The starting design was a 115-residue nanobody modelled against a peptidylprolyl isomerase from Alphaproteobacteria, where it sat on a surface made mostly of loops. Nothing was measured, and every structure and effect described here came from prediction.

Target sequence: MKARFQTECGEFEIRLFLKEAPRTAGYFRDLISKGALDGSFFFRIVGSENASMRKENPIEVIQGGLREEDAQPVAPIAHEPTSQTGLSHKKWTLSTARHGAGETFGSFFICMRDEPELDYGGKRHPDGLGFAAFGEVVSGFETVNRIYERREAEEFLKNQIVITRCALV

Starting nanobody: QVQLQESGGGLVQAGGSLRLSCAVSGIRVRFSNMYWYRQAPGKQRELVAIIEGDGATEYADSAKGRFTISRDNTKNTVYLQMDNLKPEDTAVYYCNARNYRGTYWGQGTQVTVSS

The two are predicted to dock like this:
């Protein structure tokens, strides 16, 4: 199953891994089907030159979707670690932003390089459970690169990038 | 309407300890990257410690092994435990928050370490 993002930088498409990560991919499928990501933003971009002084286990990602806690669904979903799903965090992988395991709030990120420290047993998240990968970019890679090139001196964007529409295709 | 209020600074002898607090309102610390910075007279403001929204922490080299950043999400408060203080730790300490809404600074609290 695929979804198309329309952004002010252009369009891209993702595949949702509904077989591998049914809870996480199903959650985002349902958000997309309701139009919940329409008018949302890419609001954080992490690159090597703008990381928040964090030197250990750096990442390169673009992050978007729902922002503030008061805009997210309250129901948690059980965490789907990469050890369970067989997925991994490669360049172009979509994964869910989280605080604790299963605390998904409708925010996702796209890996701009291979990020093995985001997998189960990796060191990026302090609990060692990694992040729940659920999809991948399948077209519009140049659009995703254009979004990444909008990174600023700080990771949280002052000039956020609008997701004008996100729909299943 | 976002406010960060530091407290817990003061005068302490070298080798002593202090615990700084940053009470936050208007934003949630659990959804923010939280920082402690310090600025000594005539020096540039420098990063001391980080706690990110996911709980990950990192420290400047000058603070490693002596300082501990922590938070209490139910009290919406960030802490800096400072142990084995040295005269060179004398500075104004600032709490800083960064999230998708912006960047926010506290007023600072003075820490003075006497020999």
């Amino acid at each position: 199953m695929k979804a198309r993002f329309q952004t002010e930088c252009g369009e891209f498409e993702i595949r949702l891994f509904l077989k591998e990560a049914p809870r996480t991919a199903g959650y985002f499928r349902d958000l997309i089907s309701k139009g919940a990501l329409d008018g949302s933003f890419f609001f954080r971009i992490v690159g090597s030159e703008n990381a928040s002084m964090r030197k250990e286990n750096p990442i390169e990602v673009i992050q978007g979707g729902l922002r503030e806690e008061d805009a997210q669904p309250v129901a948690p979903i059980a965490h789907e670690p990469t050890s369970q799903t067989g997925l991994s965090h490669k360049k172009w992988t979509l994964s869910t932003a989280r605080h604790g395991a299963g605390e998904t709030f409708g925010s996702f990120f796209i890996c701009m390089r291979d990020e093995p420290e985001l997998d189960y047993g990796g060191k990026r998240h302090p609990d060692g459970l990694g992040f729940a990968a659920f999809g991948e970019v399948v077209s519009g890679f140049e659009t995703v690169n254009r979004i990444y090139e909008r990174r600023e001196a700080e990771e949280f964007l002052k000039n956020q990038i609008v997701i004008t529409r996100c729909a299943l295709v | 309407q976002v406010q960060l209020q530091e407290s817990g600074g003061g005068l302490v002898q070298a080798g002593g300890s202090l615990r700084l607090s940053c009470a936050v309102s208007g934003i949630r610390v659990r959804f923010s990257n939280m920082y402690w910075y310090r600025q000594a007279p005539g020096k540039q403001r420098e990063l001391v410690a980080i706690i990110e929204g996911d709980g990950a922490t990192e420290y400047a080299d000058s603070a490693k092994g002596r300082f501990t950043i922590s938070r209490d999400n139910t009290k919406n408060t960030v802490y800096l435990q400072m142990d084995n203080l040295k005269p060179e730790d004398t500075a104004v300490y600032y709490c800083n928050a960064r999230n998708y809404r912006g960047t926010y600074w506290g007023q600072g609290t003075q820490v003075t370490v006497s020999s």

Residues are numbered sequentially along each chain, not by an antibody scheme. In the binder's CDR1, F31 rested on target H99 and F105, while R30 formed a salt bridge with target E103. Framework L47 and CDR2 I50 lay against target M53, and the binder's E52 and E58 paired with target R54. In CDR3, Y100 packed against target F43, R67, E68 and F156. This design served as the current lead until a variant surpassed it.

The first step, I50V+G53M, was predicted to perform on par with the current lead, which was retained. V50 still touched target M53. The binder's new methionine reached target F156, but the backbone hydrogen bond from G53 to target H99 disappeared, as did those from E58 to the backbone of target K55 and E56. Gains and losses may have cancelled.

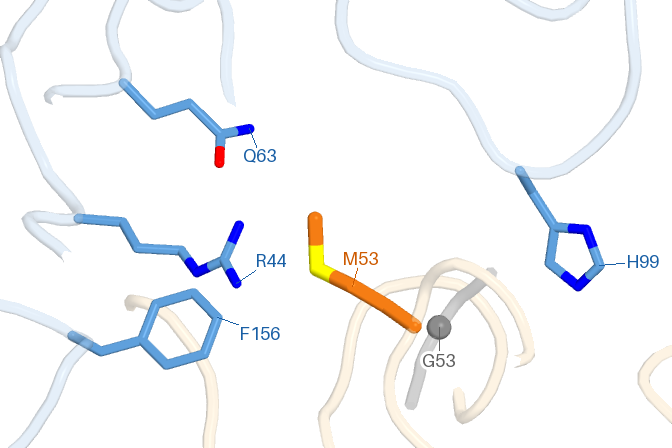
G53M near target H99 and F156, with the old side chain gray, the new one orange and target residues blue. Throughout, dashed lines are the polar contacts of just the one model drawn; some don't hold up in repeat predictions, and the text doesn't count them.

According to the model, G55R+E58W likely weakened binding severely, and it was discarded. No reliable pose emerged. The binder's G55 had only grazed target P126, but E58 had engaged target R54, K55 and E56. Tryptophan could not reproduce that salt bridge, and arginine may have crowded a position suited to glycine.

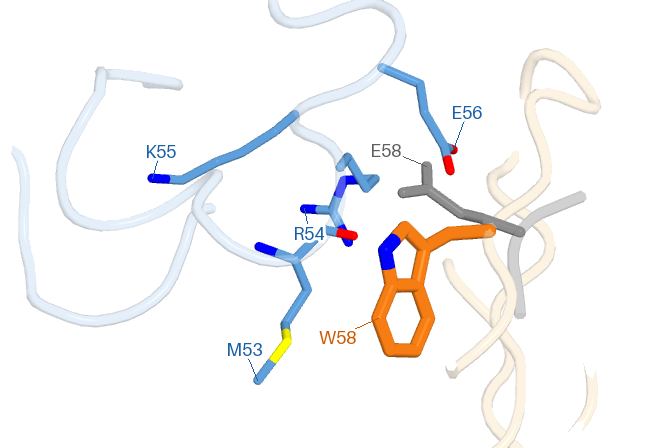
E58W with target M53, R54, K55 and E56.

With N99R+Y100L, the binder was expected to grip far more loosely than the current lead, and the pair was dropped. The model could not place it with confidence. N99 had hardly met target F156, whereas Y100 had been the main CDR3 contact. A shorter leucine plausibly covered less of that site, although the neighbouring arginine could also have been responsible.

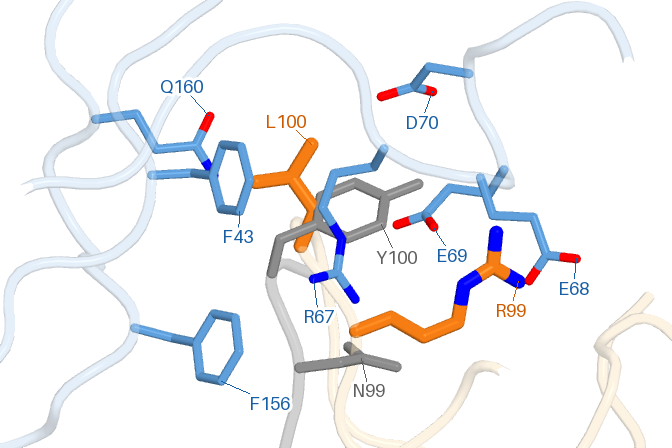
Y100L+N99R near target F43, R67, E68 and F156.

I50Y+Y100R was predicted to outperform the current lead, and replaced it. Y50 kept the packing on target M53, extended it to R54 and hydrogen-bonded to the backbone of both. R100 preserved tyrosine's contacts with target F43, E68 and F156 and its backbone bond to Q160, while adding a hydrogen bond to the backbone of L66. Both side chains combine a packing surface with a polar tip, which may explain why they outweighed losses such as the salt bridge from binder E52 to target R124.

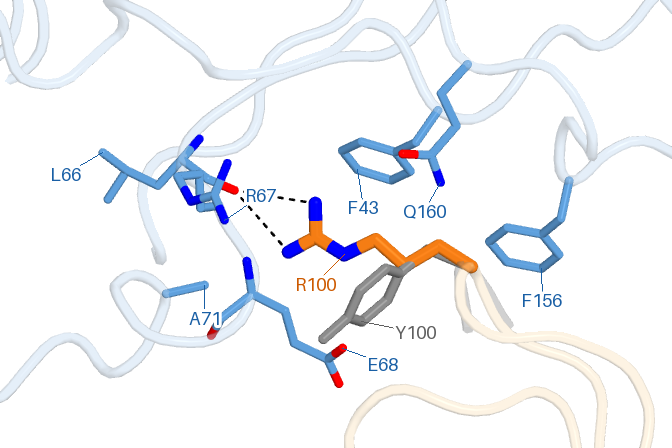
Y100R among target F43, L66, E68, F156 and Q160.

The model suggested that Y50M+D54F diminished binding, so it was not kept. M50 packed on target S52 and M53 without tyrosine's hydrogen bonds. The binder's D54 had paired with target R54 and touched H125, whereas F54 lay against target Q63, A97 and F131. The pose shifted, and binder R100 lost its bond to target Q160. The new hydrophobic contacts apparently did not repay these losses.

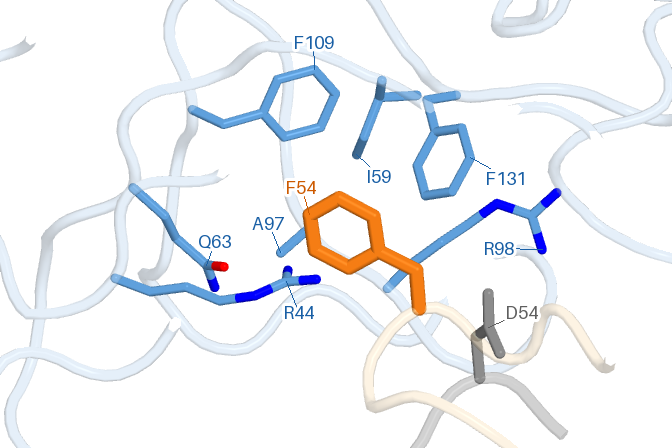
D54F near target Q63, A97 and F131.

Once F31S+E52Y was made, the expected grip was much looser, and the variant was set aside. It yielded no trustworthy pose. Serine removed the ring that had rested on target H99 and F105, and tyrosine removed the charge that had paired with target R54. Either loss might have been enough.

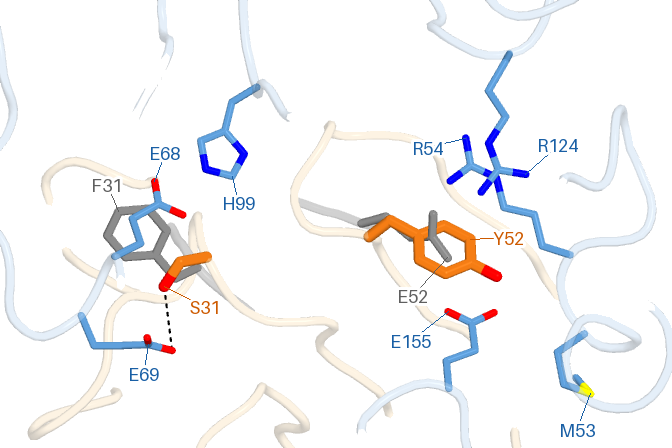
E52Y+F31S with target R54, H99, R124 and E155.

G53Q+N99L was predicted to perform far worse than the current lead and was rejected. Its placement was uncertain. The binder's G53 and N99 had merely brushed target H99 and F156, respectively, so lost contacts explained little. Glycine was not indispensable, since methionine had been tolerated there alongside I50V.

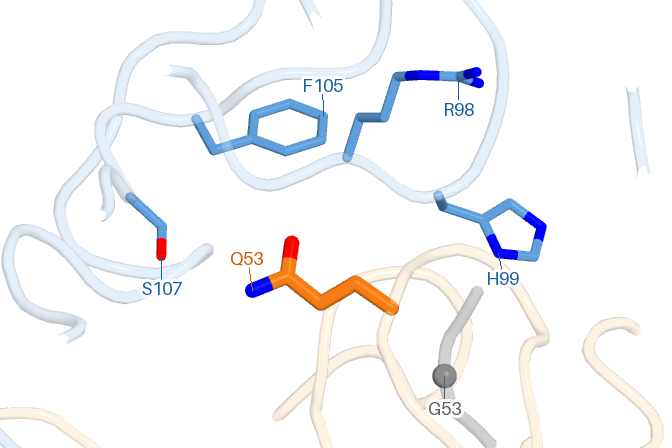
G53Q near target R98, H99 and F105.

By the model's account, F31R+A56Y likely enhanced binding, and it became the current lead. R31 still packed on target F105, gave up phenylalanine's contact with H99, and reached A71, hydrogen-bonding to its backbone. Binder R30 now packed on target H99. Y56 lay on target R54, as alanine had, but offered a broad ring of the kind that suits arginine's flat head. The contributions of the two mutations could not be separated.

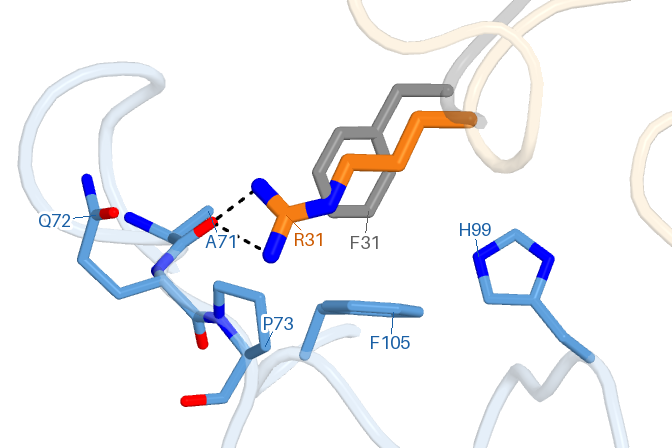
F31R beside target A71, H99 and F105.

With E52S+G55A in place, the predicted hold on the target was far weaker, and neither mutation was carried forward. The model found no dependable pose. The binder's E52 had been near the like-charged target E155, but serine removed the salt bridge to target R54 along with any repulsion. Alanine may also have strained a turn that needed glycine.

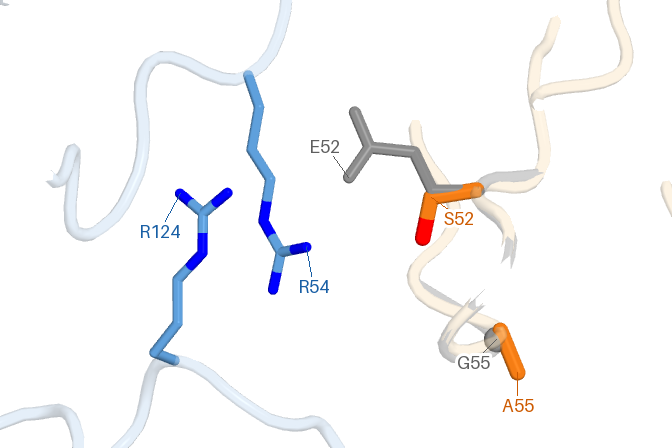
E52S+G55A laid onto the earlier design's pose, with target R54 and R124.

R31L+Y50F fared worse than the current lead in the prediction, and was dropped. L31 retained target F105 but lost A71. F50 packed on target M53 and R54 but, lacking a hydroxyl, no longer bonded to their backbone. Both mutations kept packing while removing hydrogen bonds, which suggested that greasy surface alone was insufficient at one or both positions.

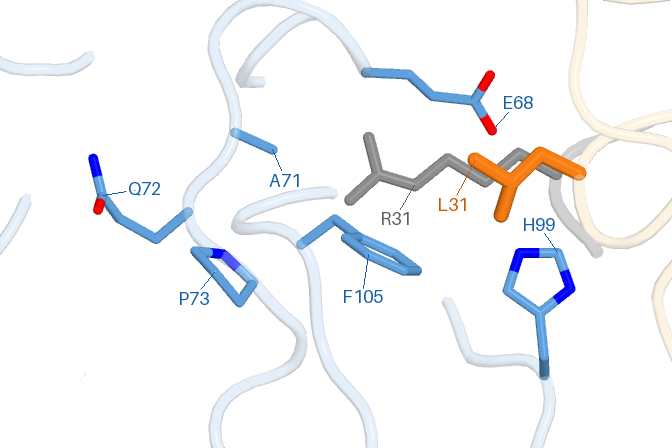
R31L near target A71, H99 and F105.

The model indicated that Y35D+R100L sharply diminished binding, and the current lead stood. No convincing pose remained. Aspartate put a charge where binder Y35 had touched the nonpolar target M53, and leucine could not supply the side-chain hydrogen bond from R100 to target L66. Leucine at position 100 had now accompanied two large setbacks, though never as the only mutation.

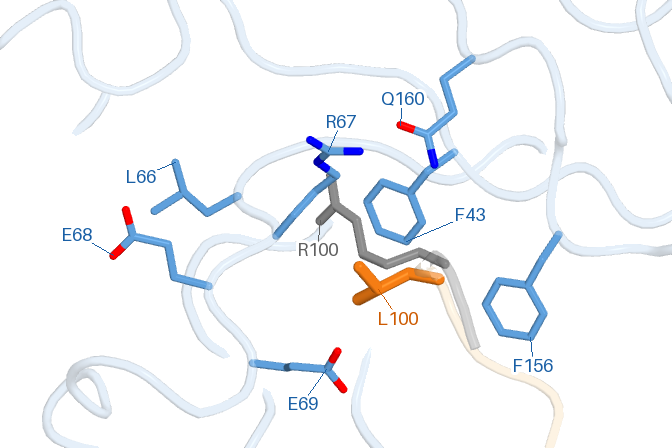
R100L among target F43, L66, E68 and F156.

After E52D+N99S, the binder was expected to grip more tightly, and this variant became the current lead. D52 kept the salt bridge to target R54, and its shorter side chain no longer lay close to target E155, which gained a hydrogen bond from binder N33. S99, like asparagine, scarcely touched target F156. Binder R31 now packed on and hydrogen-bonded to target H99, although Y35 lost its packing on target M53 and Y50 its hydrogen bond there. Reduced repulsion was one plausible benefit, but serine may have contributed.

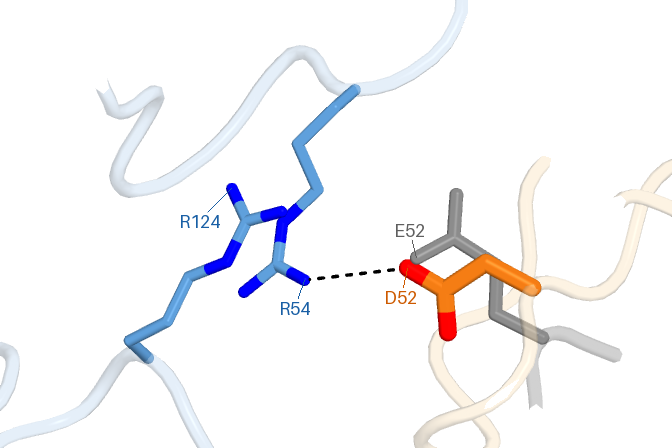
E52D with target R54 and R124.

R30S+R31Y was computed to perform worse than the current lead and was not adopted. S30 still touched target H99, but Y31 kept only target F105, losing A71 and the hydrogen bond to H99. A ring seemed less able than a flexible arginine to span these residues.

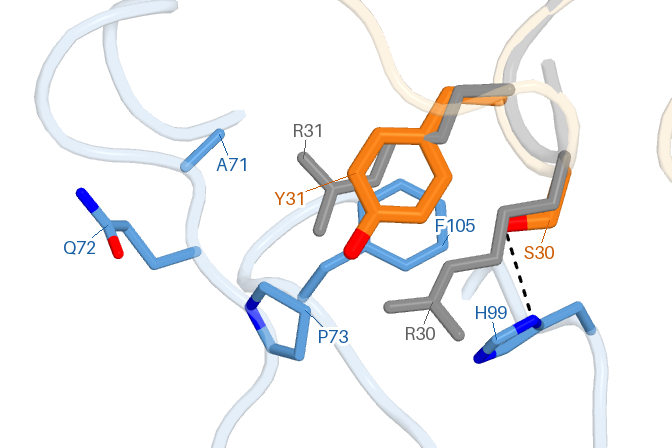
R31Y+R30S near target A71, H99 and F105.

In the model, R30A+D54I likely diminished binding greatly, so it was discarded. A30 made no lasting contact where arginine had met target H99. I54 exchanged target H125 for I59, Q63, A97 and F109, with a backbone hydrogen bond to target R98, and the pose moved. As with D54F, a hydrophobic residue here may have drawn the binder into a poorer arrangement.

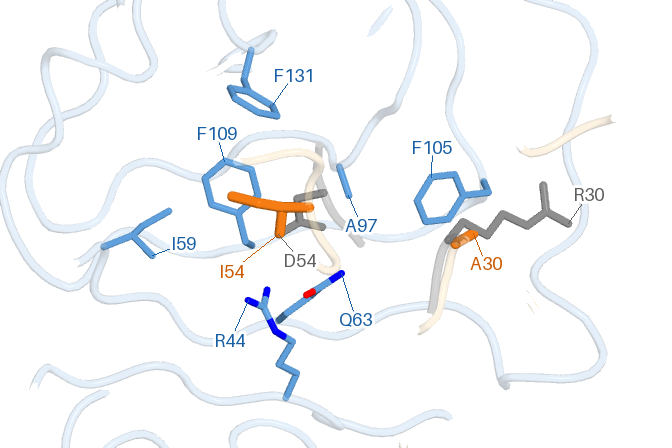
D54I+R30A, with the old binder laid onto the new pose, near target I59, Q63, A97 and F109.

With Y50I+S99N, which restored two starting residues, the predicted grip was far looser, and the current lead was kept. The local contacts looked unchanged: I50 packed on target M53 and N99 grazed target F156. Elsewhere, binder R31 lost its hydrogen bond to target H99, and Y56 lost its hold on target K55 and E56. The effect appeared indirect, and these contacts did not fully explain its size.

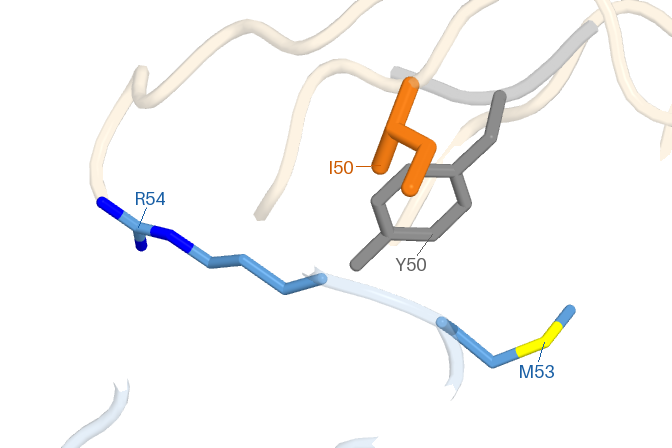
Y50I beside target M53 and R54.

The best design overall therefore carried F31R+I50Y+E52D+A56Y+N99S+Y100R. Its interface was modelled with confidence, and it was predicted to bind far better than the starting nanobody.

Final nanobody: QVQLQESGGGLVQAGGSLRLSCAVSGIRVRRSNMYWYRQAPGKQRELVAYIDGDGYTEYADSAKGRFTISRDNTKNTVYLQMDNLKPEDTAVYYCNARSRRGTYWGQGTQVTVSS

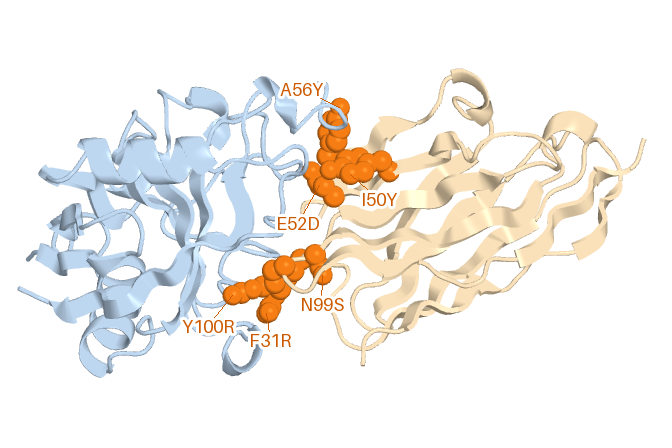
The whole final complex, with the target pale blue, the binder pale orange and side chains that differ from the start as orange spheres.

For this target, the predictions favored side chains that could both pack and hydrogen-bond. Arginine suited binder position 31, against target A71, H99 and F105, and position 100, against target F43, E68, F156 and the backbone of L66. Along the target loop from M53 to E56, they favored tyrosines at binder positions 50 and 56, a retained E58, and an acid at 52, preferably aspartate, to pair with target R54. Serine at binder position 99 and glycine at 55 were the safest choices. The predictions disfavored leucine at 31 or 100, hydrophobic residues at 54, loss of the acid at 52, and larger side chains at 55 or 99. Because mutations were always made in pairs, each of these preferences remained an inference.